User: The target is the phage XkdN-like tail assembly chaperone (TAC) from Aneurinibacillus: MAIVNIQDVIAKRKAKVEEKIATVYIPSLEGEIKIKAPSREDLREYDHALVYERTKENDSEVLQKATEKIILRNVVEPNLKDKDLIEALGCKKNPSAVVQEFFEVVEIPQVALFILNLAGRDNAAPVRLVDDLKN

The starting antibody Fv is: VH: QVQLQQSGPRLVRPSQTLSLTCAISGDSITNIGVYWSWIRQSPSRGLEWLGRTFYVDEWKNDYAVSVKSRITVNPDTSRNQFTLQLNSVTPEDTALYYCARKSVYLIDMGHDYWGQGTLVTVSS VL: QSALTQPASVSGSPGQSITISCTGTSSDLEKTLGVTWYQQHPDKAPKVLLYYVILRPSGVSSRFSGSKSGNTASLTISGLQAEDQADYHCSSNGKEDPLVFGGGTKLTVL

Folding the sequences together gives this model.
């Protein structure tokens, strides 16, 4: 086991600079959307909501709201913040409701997972103590 | 790999306290973003969530309405374990008891970790 | 009684498709996305089969699919195999408790 090499770290950080874009097929729309990886700030806000803002009583509501927000911010095409779209879907007073009107209910968590996966958010344990690697 | 190992008595008399322990390896009980939970299973009632403990700047607990007057879930950070105490048991508390680690994050919700289960009989 | 209602048992022959229903109240099922299905073989802890109604964890066969309409969620198993013989449990977020379960369904493969 070796301490990290600074030149390797520099190379890995440069590779991370490129924004990730992906195309996803949405069955209810019979069409594709483009999504991007969320920013570090988007991920921090998402994590904060899920960890700190949930109570026994609002659990589903906080999770749903955080999930819809990550979608709203990271769907690149179509633009879910387009004023004509928001008005057509009846969401002028609550623009974040556009996600619920645009997607079927069961599609929403799947789209959010694709977005989170672009940021490298798998459930592997990427940081581990050295002792955990021993036999 | 996260593993949960249960221990505790398998026979408890009515009116006594049921007490079980869940030892955690491969994770810390103070890991922010996980719930340390107790769930039981009986033929008559199926699976029942009993309660959880979790750490978010301080220790917090949530308990099922049906048992909240009798239940305590206690973390023990020095031993990396948590316990279930269920007071004033009756034969209806006879069940297979599981501890479980459940993530708060959507991406991790497909992968729970469960203990091996402890069958506790409440009988005179 | 269980917060969610499932049939006590279902049966099918190898190769067939079967569906297991899970019915609840508006607050326990209709208004929540958190429907999870568990598979439980004898003497084993439950294992997540589907979460968020339709999502499959890695390693779970595409023969397992889910749906939800109104107050009812459904698990469908296509191409039934002998190893699918197990107990199946649905769960959801409840109004008062964050996790509520159905009574369980025993699937027999004939």
């Amino acid at each position: 086991m070796a301490i990290v090499n600074i030149q390797d770290v520099i190379a890995k950080r440069k590779a991370k600079v490129e924004e990730k874009i992906a195309t996803v097929y949405i069955p209810s729309l019979e069409g594709e959307i483009k999504i991007k990886a969320p920013s570090r700030e988007d991920l921090r806000e998402y994590d904060h909501a899920l960890v700190y803002e949930r109570t026994k009583e609002n659990d589903s509501e906080v999770l749903q709201k955080a999930t819809e927000k990550i979608i709203l911010r990271n769907v690149v095409e179509p633009n879910l913040k387009d004023k004509d779209l928001i008005e057509a879907l009846g969401c002028k007073k609550n623009p974040s409701a556009v996600v619920q009107e645009f997607f079927e209910v069961v599609e929403i968590p799947q789209v959010a997972l694709f977005i989170l996966n672009l940021a490298g958010r798998d459930n592997a344990a990427p940081v581990r103590l050295v002792d955990d690697l021993k036999n | 790999q996260v593993q949960l190992q249960q221990s505790g008595p398998r026979l408890v008399r009515p009116s006594q306290t049921l007490s079980l322990t869940c030892a955690i390896s491969g994770d810390s009980i103070t890991n922010i973003g996980v719930y340390w939970s107790w769930i039981r299973q009986s033929p008559s009632r199926g699976l029942e969530w009993l309660g959880r403990t979790f750490y978010v700047d301080e220790w917090k607990n949530d308990y099922a309405v049906s048992v909240k007057s009798r239940i305590t879930v206690n973390p023990d950070t020095s031993r990396n374990q948590f316990t279930l105490q269920l007071n004033s048991v009756t034969p209806e508390d006879t069940a297979l008891y599981y501890c479980a680690r459940k993530s708060v994050y959507l991406i991790d919700m497909g992968h729970d970790y469960w203990g091996q289960g402890t069958l506790v009989t409440v009988s005179s | 009684q269980s917060a969610l209602t499932q049939p006590a048992s279902v049966s099918g022959s190898p190769g067939q498709s079967i569906t297991i229903s899970c019915t609840g109240t508006s607050s326990d099922l209709e208004k929540t996305l958190g429907v999870t299905w568990y598979q439980q073989h004898p003497d084993k802890a439950p294992k997540v089969l589907l979460y968020y109604v339709i999502l499959r964890p890695s390693g779970v066969s595409s023969r397992f699919s889910g749906s939800k309409s109104g107050n009812t969620a459904s698990l469908t198993i296509s191409g039934l195999q002998a190893e699918d013989q197990a107990d199946y449990h649905c769960s959801s977020n409840g109004k008062e408790d964050p996790l509520v379960f159905g009574g369980g369904t025993k699937l027999t493969v004939l």

Where do they meet?

Model: Mostly on target helices. VH sits against target D47, L50, V51, Y52 and the loop holding R54 and K56, and its CDR-H3 reaches L113, R121 and D122. VL covers target D59, S60, L63 and a largely nonpolar patch around V105, V106 and P109. Numbering is sequential along each chain, and antibody residues are marked VH or VL. Every structure and outcome here is a model's prediction, not an experimental result.

User: VH I32 rests on target V51, and VH L106 on target L113. If we make VH I32L + VH L106M, do we lose affinity?

Model: Yes, predicted affinity falls sharply, so the start remains the current lead. No reliable pose emerges. Both mutations keep nonpolar character, so shape may matter, but neither can be singled out.

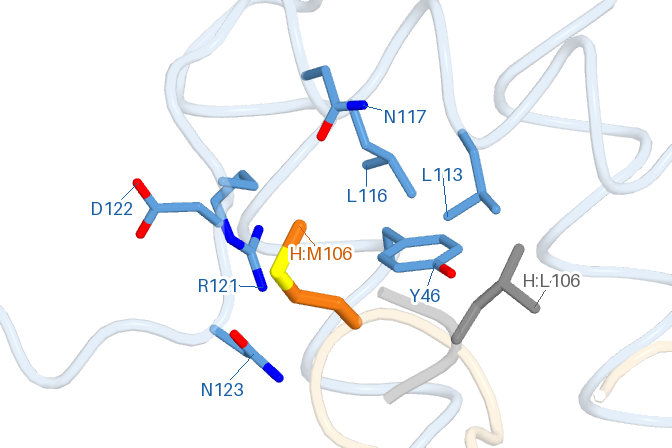
VH L106M laid onto the earlier pose, with the old side chain gray, the new one orange, and target residues including L113 and L116 blue. Each close-up shows one of several predicted models, with close polar atoms joined by dashes; only those that persist from model to model count as bonds in the text.

User: VL L33 touches target V105, and framework VL Y51 grazes target L113. Is the VL L33V + VL Y51W variant going to bind worse?

Model: Yes, far worse in the prediction, and the antibody cannot be placed with confidence. Valine may fall short of the target, or tryptophan may crowd nearby loops.

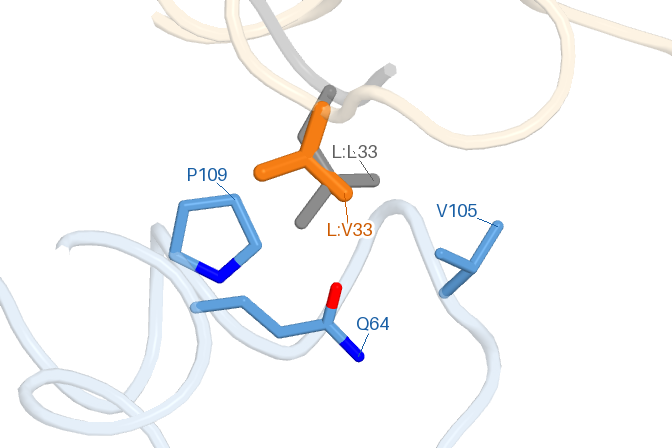
VL L33V with target Q64, V105 and P109.

User: VH V104 touches target L50 and makes a backbone hydrogen bond to R54, while VL I54 meets target V106. I'm planning VH V104D + VL I54V. What happens to binding?

Model: Predicted binding decreases greatly, with no dependable pose. One plausible cost is burying aspartate's charge against nonpolar target L50.

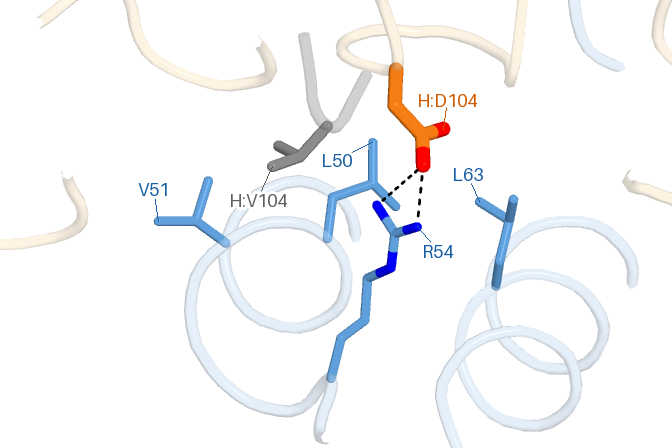
VH V104D with target L50, V51 and R54.

User: VH H111, in CDR-H3, has no stable target contact. If we pair VH H111R + VL I54V, do we lose affinity?

Model: No, we are predicted to gain it, and this becomes the current lead. VL V54 keeps target V106 and adds Q110, while VH L106 reaches target L116 and VL L33 reaches target P109. VH R111 makes no lasting contact, so any effect is probably indirect. VH V104D now looks the likelier problem in the previous step.

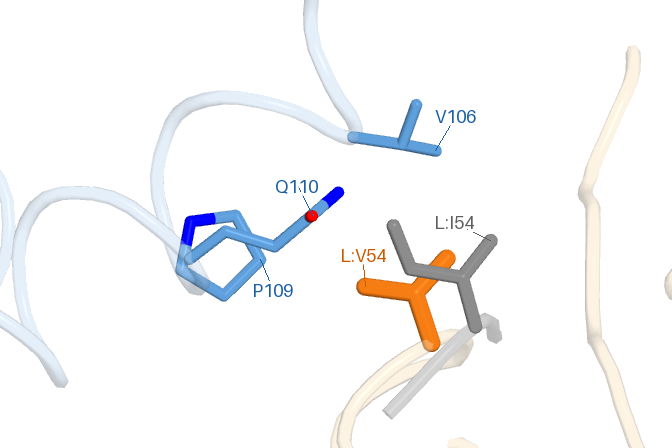
VL I54V with target V106, P109 and Q110.

User: VH L106 now leans on target L116, and VL Y52 on target L63 and P109. Is VH L106V + VL Y52I going to bind worse?

Model: Yes, it is predicted to be much worse, leaving no trustworthy pose. The smaller, beta-branched side chains may fail to reach these nonpolar partners.

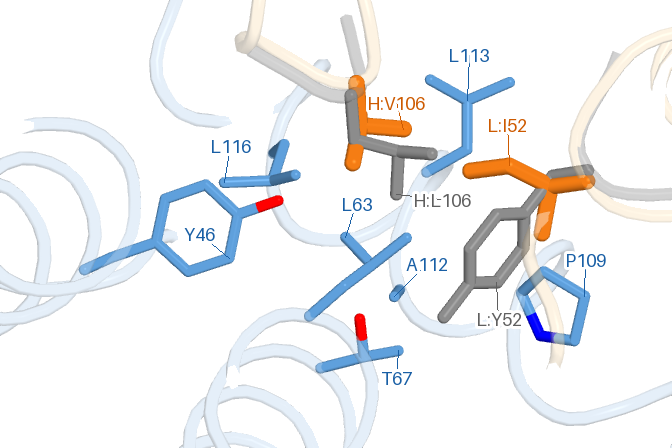
VH L106V + VL Y52I with target L63, P109 and L116.

User: VL D28 has no steady partner on the target, and VL E96 only brushes target K56. What happens if I introduce VL D28N + VL E96R?

Model: Modelled binding stays about put, and the current lead stands. VL R96 still just brushes target K56, so these charges are probably too peripheral to matter much. Elsewhere, VH Y105 gains target L50, while VL N93 loses its hydrogen bond to target D59.

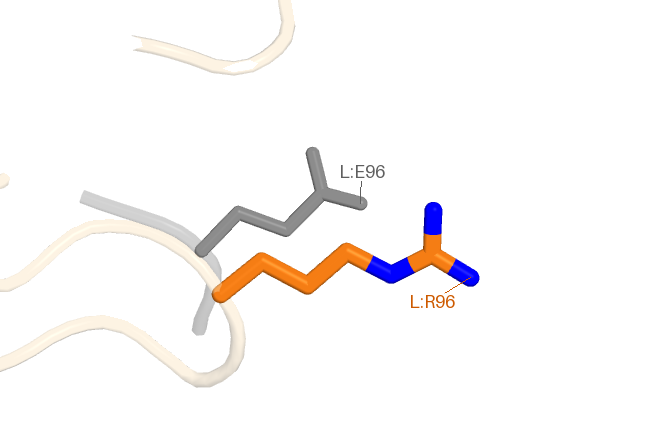
VL E96R, with no target residue near enough to draw.

User: VH G33 skims target V51, and VH Y105 lies against target D47 and V51. If we make VH G33Y + VH Y105S, do we lose affinity?

Model: No, predicted affinity is roughly kept, and the current lead is unchanged. VH S105 only grazes target Y46 and L50, but VH Y33 now covers target D47 and V51. A ring from CDR-H1 may be standing in for the one removed from CDR-H3.

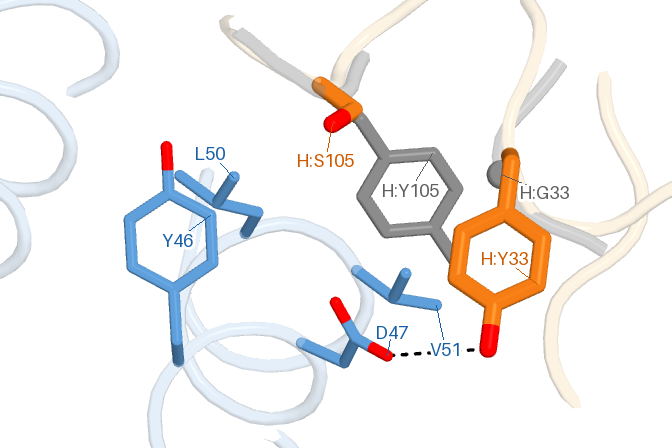
VH G33Y + VH Y105S with target Y46, D47, L50 and V51.

User: Is VH Y105G alone, removing that same ring from target D47 and V51, going to bind worse?

Model: Yes, it is expected to be worse. Glycine scarcely reaches target L50, and added VH I107 contacts do not make up for it. This fits compensation by VH Y33 in the previous step, though glycine could also loosen the loop more than serine does.

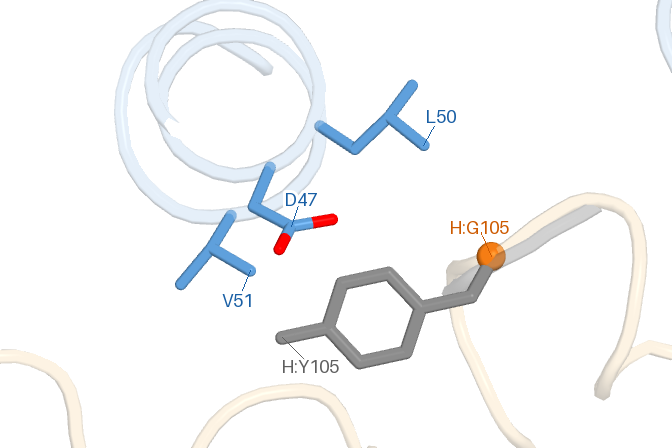
VH Y105G with target D47, L50 and V51.

User: VH G33 hardly reaches target V51, and VL V53 hardly reaches target V106. I'm planning VH G33F + VL V53L. What happens to binding?

Model: Predicted binding increases, making this the current lead. VH F33 settles on target V51 and P126, and VL L53 on target V105. VH R52 gains a salt bridge to target D59 and VH Y105 a hydrogen bond to target D47, though some packing elsewhere is lost. Larger nonpolar side chains probably fill spare room, but their shares cannot be separated.

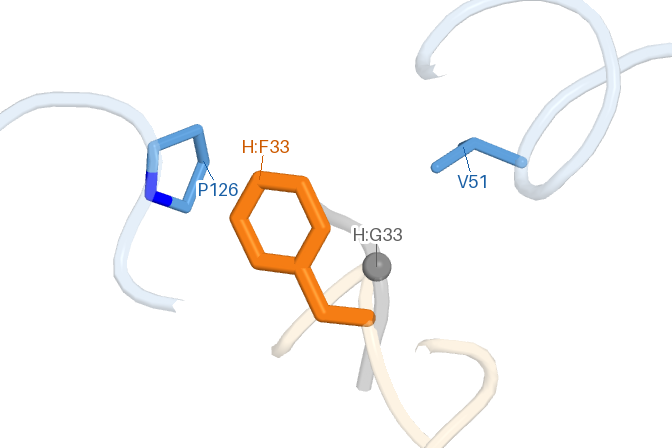
VH G33F with target V51 and P126.

User: VH V104 has its backbone bond to target R54. VL L33 has one to target Q64 and nestles among Q64, V105, I108 and P109. With VH V104L + VL L33V, do we lose affinity?

Model: Yes, computed affinity falls. VH L104 keeps its bond and touches target V51, but VL V33 retains only target V105, and VL K31 also loses its backbone bond to target Q64. Both variants carrying VL L33V fare poorly, suggesting that leucine's reach helps seat CDR-L1.

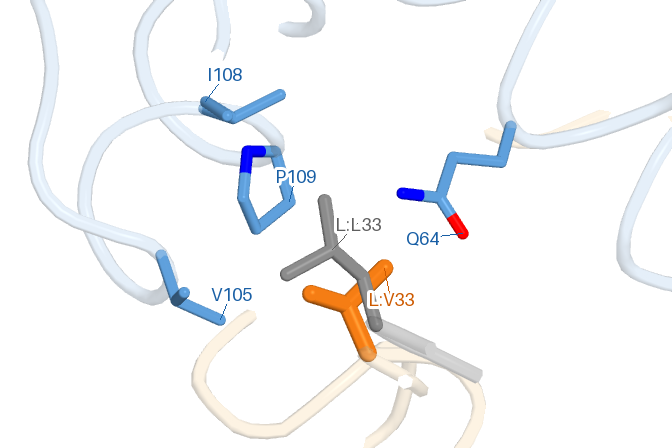
VL L33V with target Q64, V105, I108 and P109.

User: VH D108 contacts target A124, and VL L55 lies on target P109 and Q110. Is VH D108P + VL L55Q going to bind worse?

Model: Yes, far worse by prediction. Both new residues touch target L113 instead, while VH I107 loses target D122 and VH M109 loses target L63. Proline may distort CDR-H3, and polar glutamine may suit target P109 poorly.

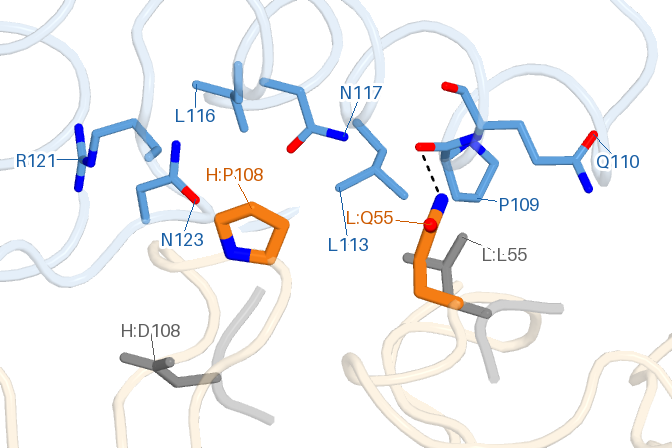
VH D108P + VL L55Q with target P109, Q110 and L113.

User: VH R52 forms the salt bridge with target D59, and VL Y52 touches target L63, T67 and P109. What happens with VH R52Y + VL Y52M?

Model: Predicted binding decreases steeply. VH Y52 finds no stable partner, VL M52 keeps target L63 and P109 but not T67, and backbone bonds to target R54 and K56 disappear. Losing the charge pair, the VL ring or both could be responsible.

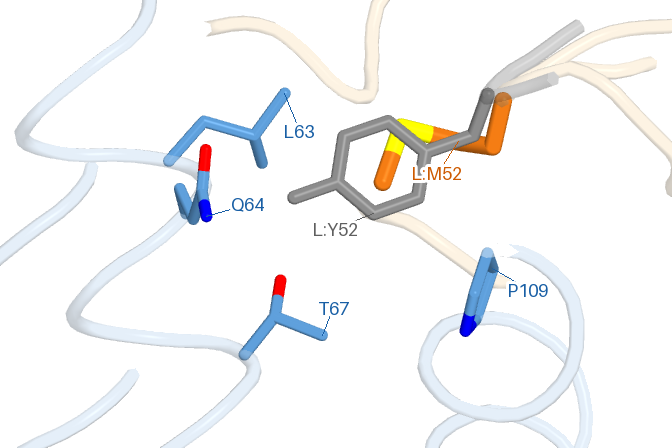
VL Y52M with target L63, T67 and P109.

User: VL T32 grazes target Q64, and VL L55 covers target P109 and Q110. If we make VL T32L + VL L55N, do we lose affinity?

Model: Yes, modelled affinity falls. VL L32 has no steady contact, VL N55 moves to target L113, and VL L33 loses its backbone bond to target Q64. Both amides tried in place of VL L55 give up target P109, hinting at a nonpolar preference, though neither is tested alone.

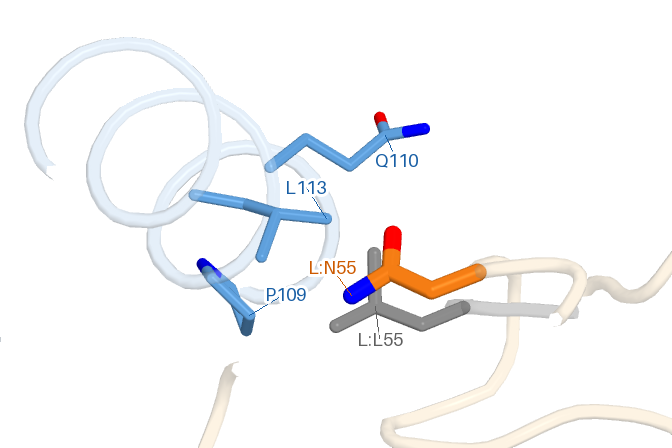
VL L55N with target P109, Q110 and L113.

User: VH Y35 lightly touches target L50, R54 and D59, and VH V104 has its backbone bond to target R54. Is VH Y35D + VH V104I going to bind worse?

Model: No, about equally in the prediction, so the current lead stays. VH D35 only brushes target R54. VH I104 lacks the bond but presses against target L50, V51 and R54, which may be an even trade.

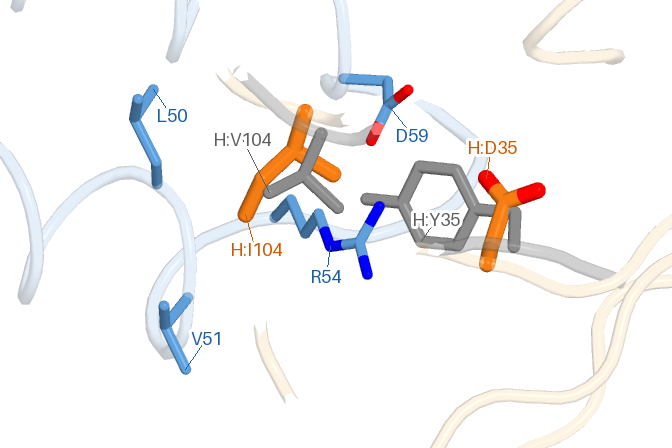
VH Y35D + VH V104I with target L50, V51, R54 and D59.

User: VH I107 sits against target L113, R121 and D122, and VL V54 against target V106 and P109. I'm planning VH I107V + VL V54I. What happens to binding?

Model: Computed binding decreases. VL I54 keeps the same partners, while VH V107 touches target L116 and R121. The pose shifts, forming new hydrogen bonds but losing those from VH V104 and VH Y63 to target R54 and K56. Either size change might reseat the antibody.

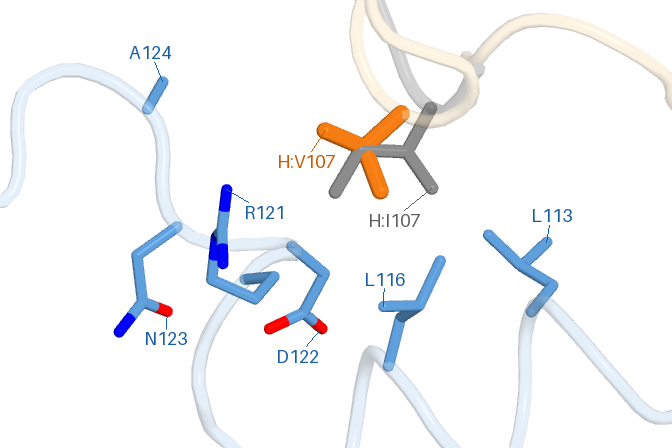
VH I107V with target L113, L116, R121 and D122.

User: VL G34, in CDR-L1, has no stable target contact. If we make VL G34D, do we lose affinity?

Model: No, we gain predicted affinity, and this becomes the current lead. VL D34 touches target S60 and takes over the hydrogen bond to it from VL N93, while VL L55 regains target L113. These contacts apparently outweigh the nearby like charge of target D59.

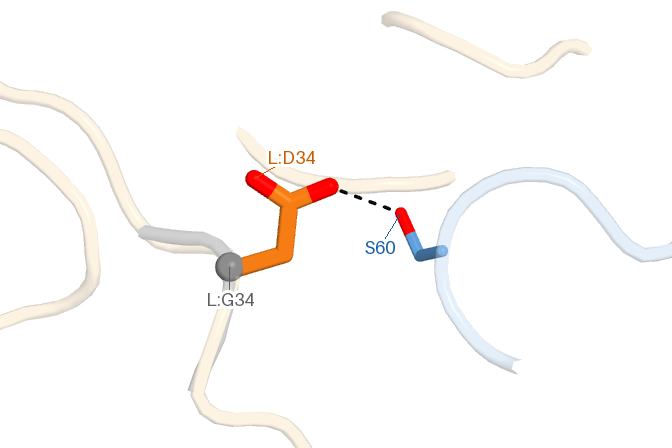
VL G34D with target S60.

User: In CDR-L2, VL Y52 rests on target L63 and P109, and VL L53 on target V105 and V106. Is VL Y52L + VL L53D going to bind worse?

Model: Yes, it is predicted to be far worse. VL L52 keeps only target P109, VL D53 has no stable partner, and the salt bridge from VH R52 to target D59 goes. Aspartate probably suits the valines poorly. Every variant replacing VL Y52 also drops sharply, though always alongside another mutation.

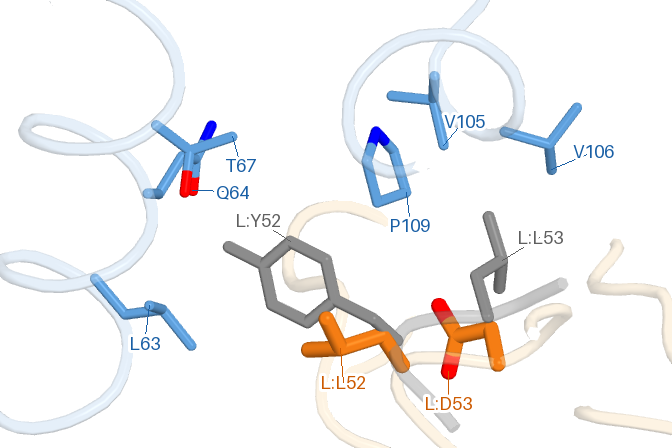
VL Y52L + VL L53D with target L63, V105, V106 and P109.

User: Which design comes out best overall?

Model: The one carrying VH G33F + VH H111R + VL G34D + VL V53L + VL I54V. It is predicted to bind far better than the start, with a confidently modelled interface: VH: QVQLQQSGPRLVRPSQTLSLTCAISGDSITNIFVYWSWIRQSPSRGLEWLGRTFYVDEWKNDYAVSVKSRITVNPDTSRNQFTLQLNSVTPEDTALYYCARKSVYLIDMGRDYWGQGTLVTVSS VL: QSALTQPASVSGSPGQSITISCTGTSSDLEKTLDVTWYQQHPDKAPKVLLYYLVLRPSGVSSRFSGSKSGNTASLTISGLQAEDQADYHCSSNGKEDPLVFGGGTKLTVL

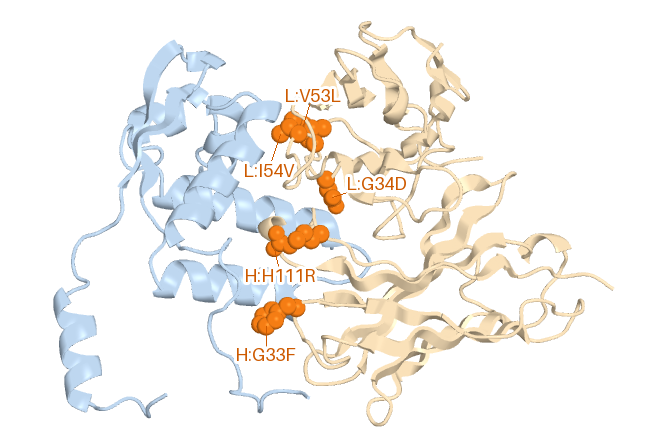
The final complex, with the target pale blue, the binder pale orange and side chains that differ from the start as orange spheres.

User: What does this target want from a binder?

Model: The predictions favor nonpolar coverage of its helices. Around target L63, V105, V106 and P109, that means a ring at VL Y52, leucine's reach at VL L33, VL L53 and VL L55, and compact VL V54. Around target D47, L50 and V51, it means aromatic VH F33 and VH Y105, with valine or isoleucine at VH position 104. VH I107 covers target L113 and R121.

They also favor polar anchors: VH R52 with target D59, VL D34 with target S60, and backbone bonds to target R54, K56 and Q64.

They disfavor charges or amides against the nonpolar patches, shortened packing residues and possibly proline in CDR-H3. Only VH Y105G and VL G34D are tested alone, so the other preferences are inferred from paired mutations and modelled contacts.